Scientist: The target is dCMP deaminase, which converts dCMP to dUMP. Our 92-residue minibinder faces a site made of loops and adjoining helices.

Target: MDDKFYMKLAIEEAKKCPPSETAYSVGCVIVNVSGEIIARCYSREVDDKVHAEEGALAKLNGKAKDCVIYSTMEPCSVRKSRPKSCTQHIIDSGAKKVVYGLKEPIHFVADCKGHELLEQAGIEVVYFKELEEECLEMNKHLGD

Starting binder: SHNYGHLSAAEIKELKREIMLAKMLAEMIGDQLGSEEDSERLRREAKQIKQQMANPQISYESILRQLKQLRERHQRRARELLEEVEREQQHQ

Folding the sequences together gives this model.
């Protein structure tokens, strides 16, 4: 199983999210060293304020040592409404790698704070641009 | 969408994509950066530009340019907000 396989599963997870008039939908899948999916979550599955990455990690009691985290969007680096950002949750989890398909909306290009913070913490980070359009698909109603 | 007969299907798709991106940015500004004022301003401005799609006297290229410029301005504003939040957290 390669990164494309698991990224497609994160996209399918995001599609489970009920469409919102204002909020965008994200899907997250966490995979262990054996290639088993040990958690999955979509935006607001846990409650209205919980992003997919935080929700997936919460199902593992915050621990994902040596796991790979697949998300349809770059984990947030700042969240004023929560005690910790998704990026900080991932760093604290012990995950070894993060793969994502969509940069946060704040950036045009390369200045992704979540990506940089994860790398600075020693986590391998992959921007899986090949699936960017599929990572946007579940949010296209926001253009209506 | 049924009011956009002067625009091609491809043009409508591209304009709707830019509106989607603007709304995603607005949600990030409000939710992550804590500025409901800036979030509401972006949403209001995007709606005003979207309304131009129904006017045959306004070109596709003009509307697309306005939406891209809107997103770029608010991305710059969002970066200023992010820097303020990071500065406040460093002084904690």
């Amino acid at each position: 199983m390669d990164d494309k396989f698991y990224m497609k599963l994160a996209i399918e997870e995001a599609k489970k999210c009920p469409p919102s008039e204002t909020a965008y939908s994200v899907g997250c899948v966490i995979v262990n060293v054996s290639g088993e999916i040990i958690a999955r979550c979509y935006s607001r599955e846990v409650d209205d304020k919980v992003h997919a990455e935080e929700g997936a990690l919460a199902k593992l009691n915050g621990k994902a040592k040596d796991c790979v985290i697949y998300s349809t969007m770059e984990p947030c680096s700042v969240r004023k409404s929560r005690p910790k950002s998704c990026t900080q949750h991932i760093i604290d989890s012990g995950a070894k790698k993060v793969v994502y398909g969509l940069k946060e909306p704040i950036h045009f290009v390369a200045d992704c704070k979540g990506h940089e913070l994860l790398e600075q913490a020693g986590i391998e980070v992959v921007y899986f641009k090949e699936l960017e359009e599929e990572c946007l698909e579940m949010n296209k109603h926001l253009g209506d | 969408s049924h009011n956009y007969g002067h625009l091609s299907a491809a043009e409508i798709k591209e304009l709707k994509r830019e509106i989607m991106l603007a709304k995603m940015l607005a949600e990030m500004i409000g939710d992550q950066l804590g500025s409901e004022e800036d979030s509401e301003r972006l949403r209001r401005e995007a709606k005003q530009i979207k309304q131009q799609m129904a006017n045959p006297q306004i070109s596709y290229e003009s509307i697309l340019r306005q939406l891209k410029q809107l997103r770029e301005r608010h991305q710059r504003r969002a970066r200023e907000l992010l820097e303020e939040v990071e500065r406040e957290q460093q002084h904690q």

Colleague: Every structure and binding outcome here is computed rather than measured. Binder helix 1 runs from the target's C-terminal end to its H51 and R79, while helix 3 covers the loop around target I106. Each design is compared with the parent, the best so far.

Scientist: Binder M20 lies against target L136, N139, K140 and L142, H74 has no steady partner, and E86 grazes target K113. With M20->I/H74->F/E86->Q, would the complex be more or less stable?

Colleague: Less stable, as predicted. I20 keeps those neighbors and adds target G143, but binder K16 loses its salt bridge to target D144. A branched side chain may fit less well than flexible methionine.

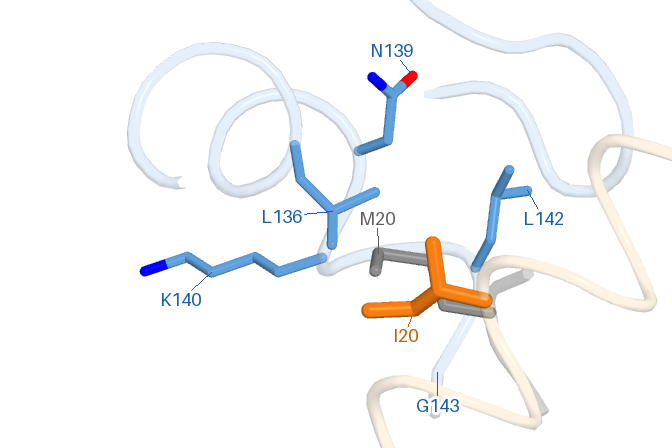
M20->I beside target L136, N139 and L142, with the old side chain gray, the new orange and target residues blue. In every panel, a dashed line is a polar contact in that particular model; a bond that most other predictions lack is treated as absent in the text.

Scientist: Binder K16 pairs with target D144, M20 meets L136, and Q32 nestles among H51, C76 and R79. Assume K16->S/M20->Y/Q32->M. Is binding predicted to drop?

Colleague: Yes, sharply. The binder cannot be placed reliably, so no contacts explain the loss.

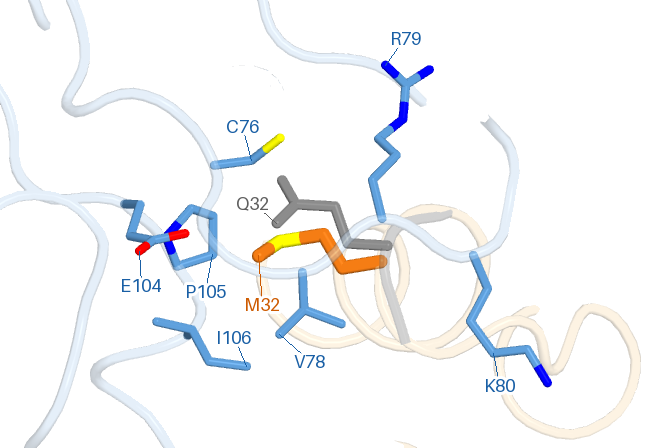
Q32->M with target C76, R79 and E104.

Scientist: Binder E72 has no lasting contact, and E86 only brushes target K113. Could E72->D/E86->K boost affinity?

Colleague: No, predicted binding stays level. Neither new residue engages the target, which may be why even a charge reversal is tolerated.

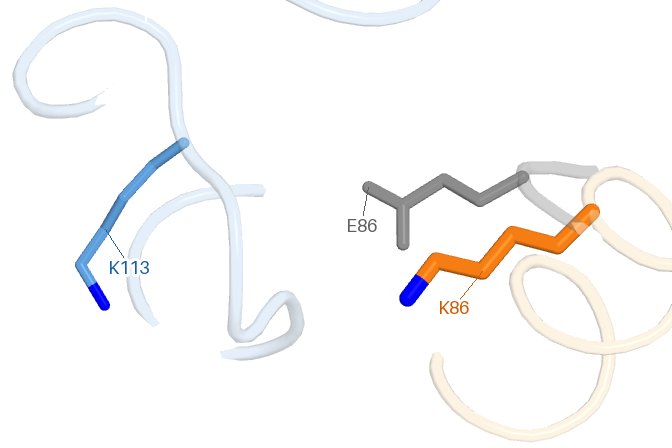
E86->K with target K113.

Scientist: Binder E27 rests on target A23 and Y24, and L82 on V78 and I106. Does E27->Y/L82->A outperform the parent?

Colleague: It does in the predictions, and becomes the parent. Y27 also reaches target T22, while A82 retains only glancing contact. The aromatic ring plausibly covers that loop better than glutamate, though neither mutation appears alone.

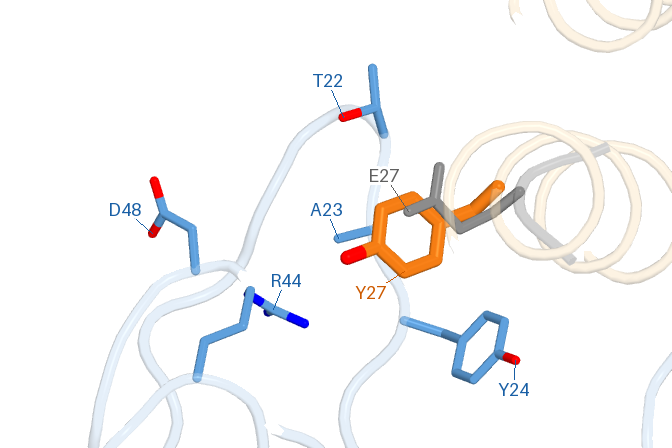
E27->Y with target T22, A23 and Y24.

Scientist: Binder M28 touches target P105 and I106, Q32 hydrogen-bonds to target E104 and backbone atoms, and binder R79 meets I106. Would M28->T/Q32->E/R79->L make the complex more or less stable?

Colleague: More stable in the model, and all three carry forward. T28 hydrogen-bonds to target Y24, and L79 offers I106 a nonpolar partner. E32 stays against target H51, C76 and R79, whose positive arginine may offset the like charge of nearby E104. Any of these could contribute.

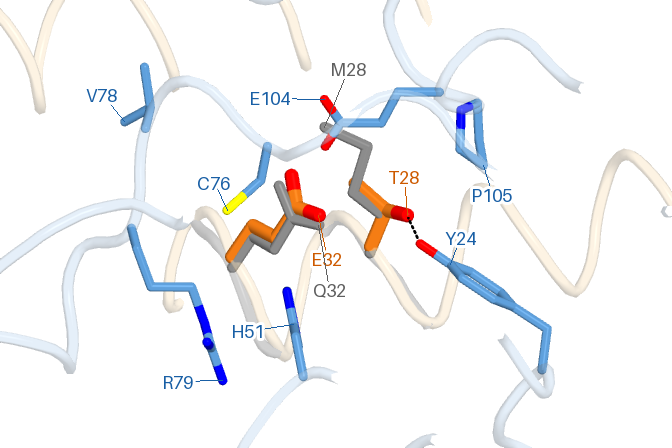
Q32->E/M28->T with target Y24, H51, R79 and E104.

Scientist: Binder L33 skims target V78, K80 and I106, while K50 and Q75 bond to the backbones of target D144 and P105. Given L33->Q/K50->V/Q75->I, is binding predicted to drop?

Colleague: Yes. I75 still touches target I106, but neither valine nor isoleucine can make those side-chain hydrogen bonds, a likely cost.

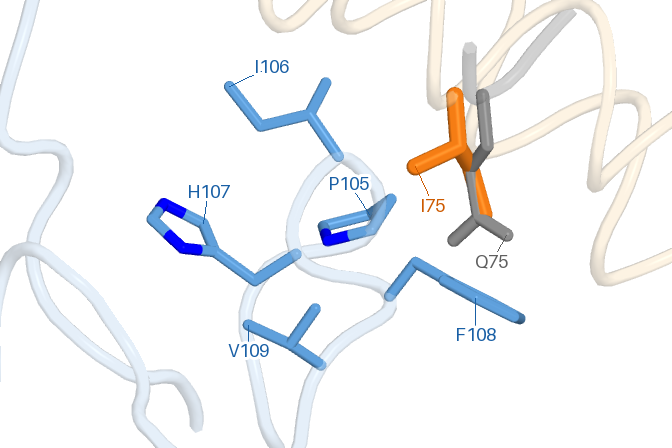
Q75->I with target P105 and I106.

Scientist: Binder R17 forms salt bridges with target E132 and E133, and L21 leans on F108. Could R17->G/L21->I strengthen binding?

Colleague: No, it is expected to weaken it. I21 keeps its contact, but G17 loses both bridges. Glycine may also loosen the helix.

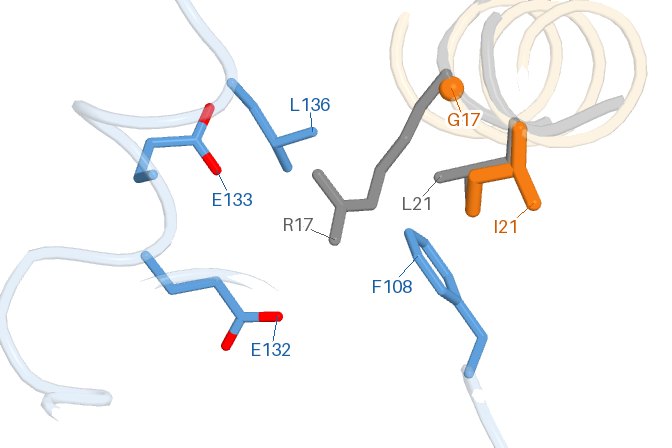
R17->G/L21->I with target F108, E132 and E133.

Scientist: Binder E86 now pairs with target K113, and Q89 bonds to target R79's backbone. Does E86->Q/Q89->R beat the parent?

Colleague: No, they are predicted to be on par, so the parent stays. R89 bonds to the backbones of target R79, K80, R82 and P83, perhaps balancing the lost salt bridge.

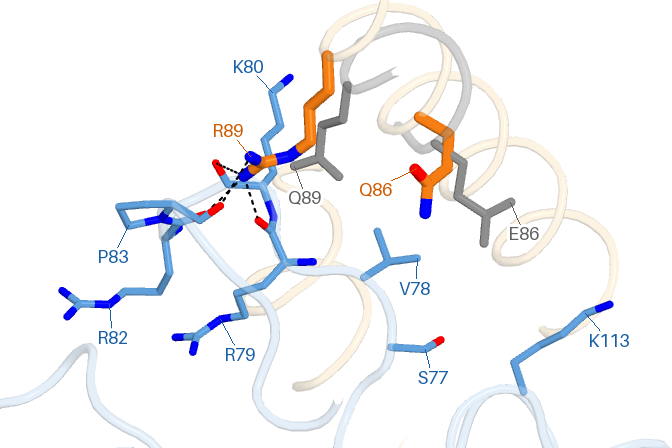
Q89->R/E86->Q with target R79, K80, R82 and K113.

Scientist: Binder R43 grazes target T22, and K50 bonds to D144. With R43->M/K50->A, is the complex more or less stable?

Colleague: Less stable, by prediction. Neither replacement holds a target contact. This is another setback on removing K50, suggesting its hydrogen bond matters.

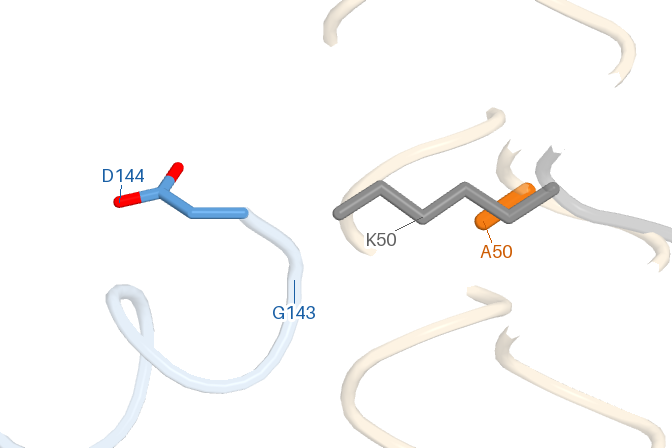
K50->A with target G143 and D144.

Scientist: Binder M24 sits against target Y24 and L136, while A82 hardly reaches V78 and I106. Assume M24->Q/A82->S. Does predicted binding fall?

Colleague: Yes, steeply. Q24 meets target Y24, M73 and P105 but leaves L136, and S82 only skims V78. A polar amide in those largely nonpolar surroundings is the likelier cause.

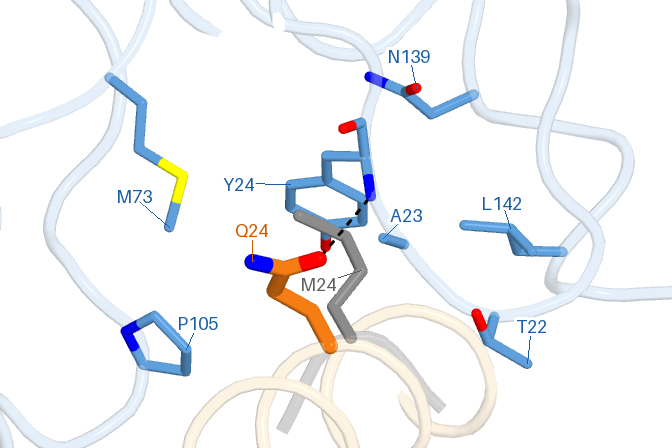
M24->Q with target Y24, M73 and P105.

Scientist: Binder R17 pairs with target E132 and E133, L25 touches P105, and D31 bonds to H51 and R79. Could R17->Y/L25->I/D31->N raise affinity?

Colleague: No, computed affinity falls. I25 keeps its contact, but Y17 and N31 only brush the target. Losing salt bridges at both positions probably hurts.

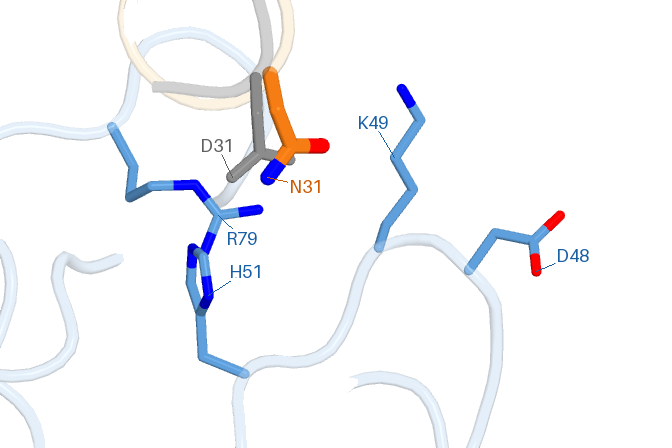
D31->N with target H51 and R79.

Scientist: Binder L25 touches target P105, and Q75 contacts both P105 and I106. Is L25->Y/Q75->A better than the parent?

Colleague: No, it is modelled as level and isn't kept. Y25 spans both target residues, possibly compensating as A75 loses contact.

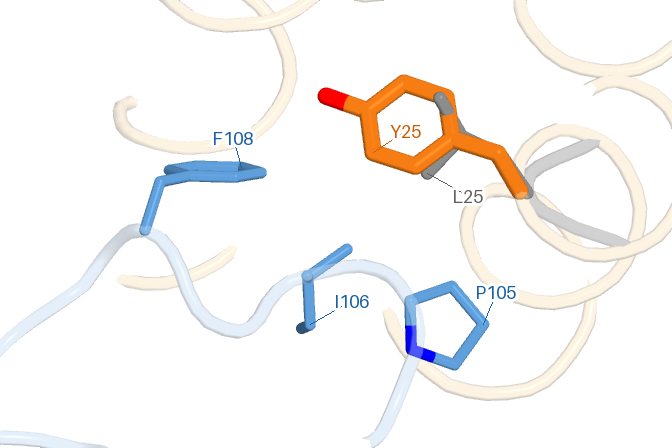
L25->Y with target P105, I106 and F108.

Scientist: Binder I12, Q69 and H74 have no consistent target partners. Would I12->V/Q69->E/H74->Y make the complex more or less stable?

Colleague: About equally stable in the model, leaving the parent unchanged. The replacements also stay out of contact, presumably why little changes.

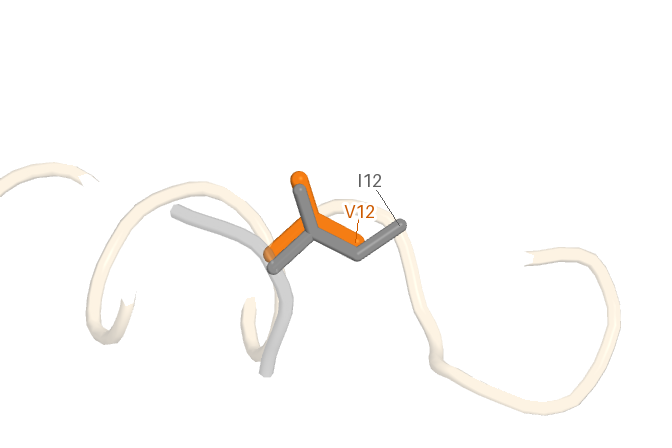
I12->V, with no target residue near enough to draw.

Scientist: Binder L21 meets target F108, Y27 covers T22 to Y24, and E32 sits by H51, C76 and R79. With L21->Y/Y27->F/E32->F, is binding predicted to drop?

Colleague: Yes, greatly. The rings keep those neighbors, with Y21 adding target L136 and F27 adding L142, but binder D31 loses a backbone hydrogen bond to target R79. Phenylalanine may suit position 32's polar surroundings poorly, though the effects can't be separated.

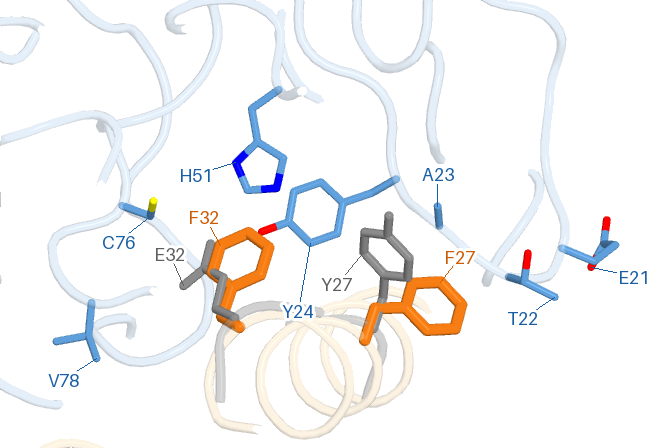
E32->F/Y27->F with target T22, Y24, H51 and C76.

Scientist: Binder M20 lies by target L136 and L142, Y27 by T22 to Y24, and V85 by K80. Could M20->I/Y27->K/V85->I boost binding?

Colleague: No, a large drop is predicted. Those contacts persist, and I20 and I85 add target G143 and V78. However, binder D31 loses its bonds to target H51 and R79 as E32 takes up those partners. That rearrangement or the missing tyrosine may be costly.

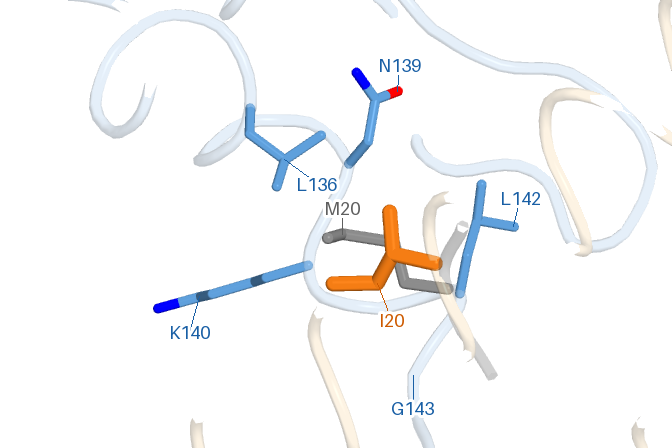
M20->I with target L136, L142 and G143.

Scientist: Binder R17 bridges to target E132 and E133, Y27 covers T22 to Y24, and R43 skims T22. Does R17->V/Y27->F/R43->K outperform the parent?

Colleague: No, it is predicted to underperform. F27 adds target E21 and L142, but V17 and K43 lack steady partners, and binder D31 again loses its backbone bond. The missing salt bridges probably contribute.

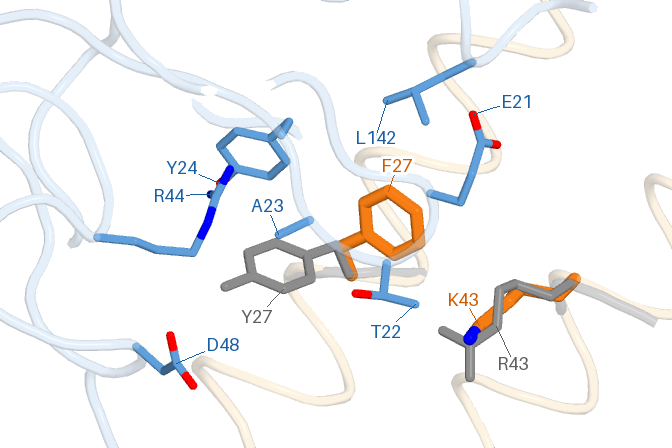
Y27->F/R43->K with target E21, T22, Y24 and L142.

Scientist: Which design is best overall?

Colleague: The one carrying E27->Y/M28->T/Q32->E/R79->L/L82->A. It is predicted to bind far better than the start, with a confidently modelled interface.

Final binder: SHNYGHLSAAEIKELKREIMLAKMLAYTIGDELGSEEDSERLRREAKQIKQQMANPQISYESILRQLKQLRERHQRRALELAEEVEREQQHQ

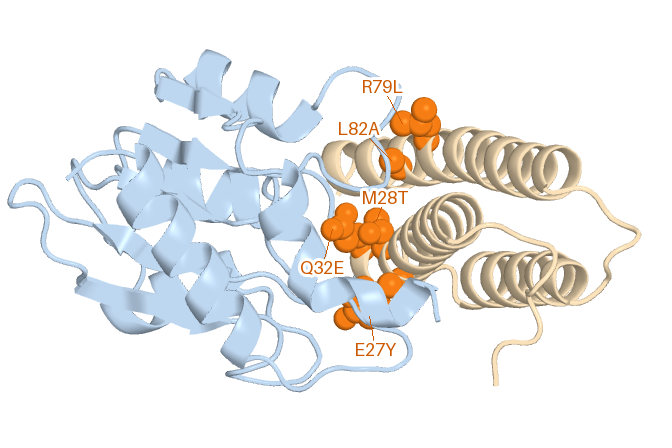
The final complex, with the target pale blue, the binder pale orange and mutated side chains as orange spheres.

Scientist: So what does this target want from a binder?

Colleague: On binder helix 1, the predictions favor methionines at 20 and 24 against target L136, tyrosine at 27 over target T22 to Y24, and threonine at 28 bonding to that Y24. They favor acidic D31 and E32 near target H51 and R79, and basic K16, R17 and helix 2's K50 toward target E132, E133 and D144. Helix 3 supplies nonpolar A78 and L79 against target I106.

They disfavor designs that strip the charge from binder 17, 31 or 50, replace M20 or Y27, or make 24 polar or 32 hydrophobic. Because the mutations come in groups, each preference is an inference, and extra contacts alone don't ensure better predicted binding.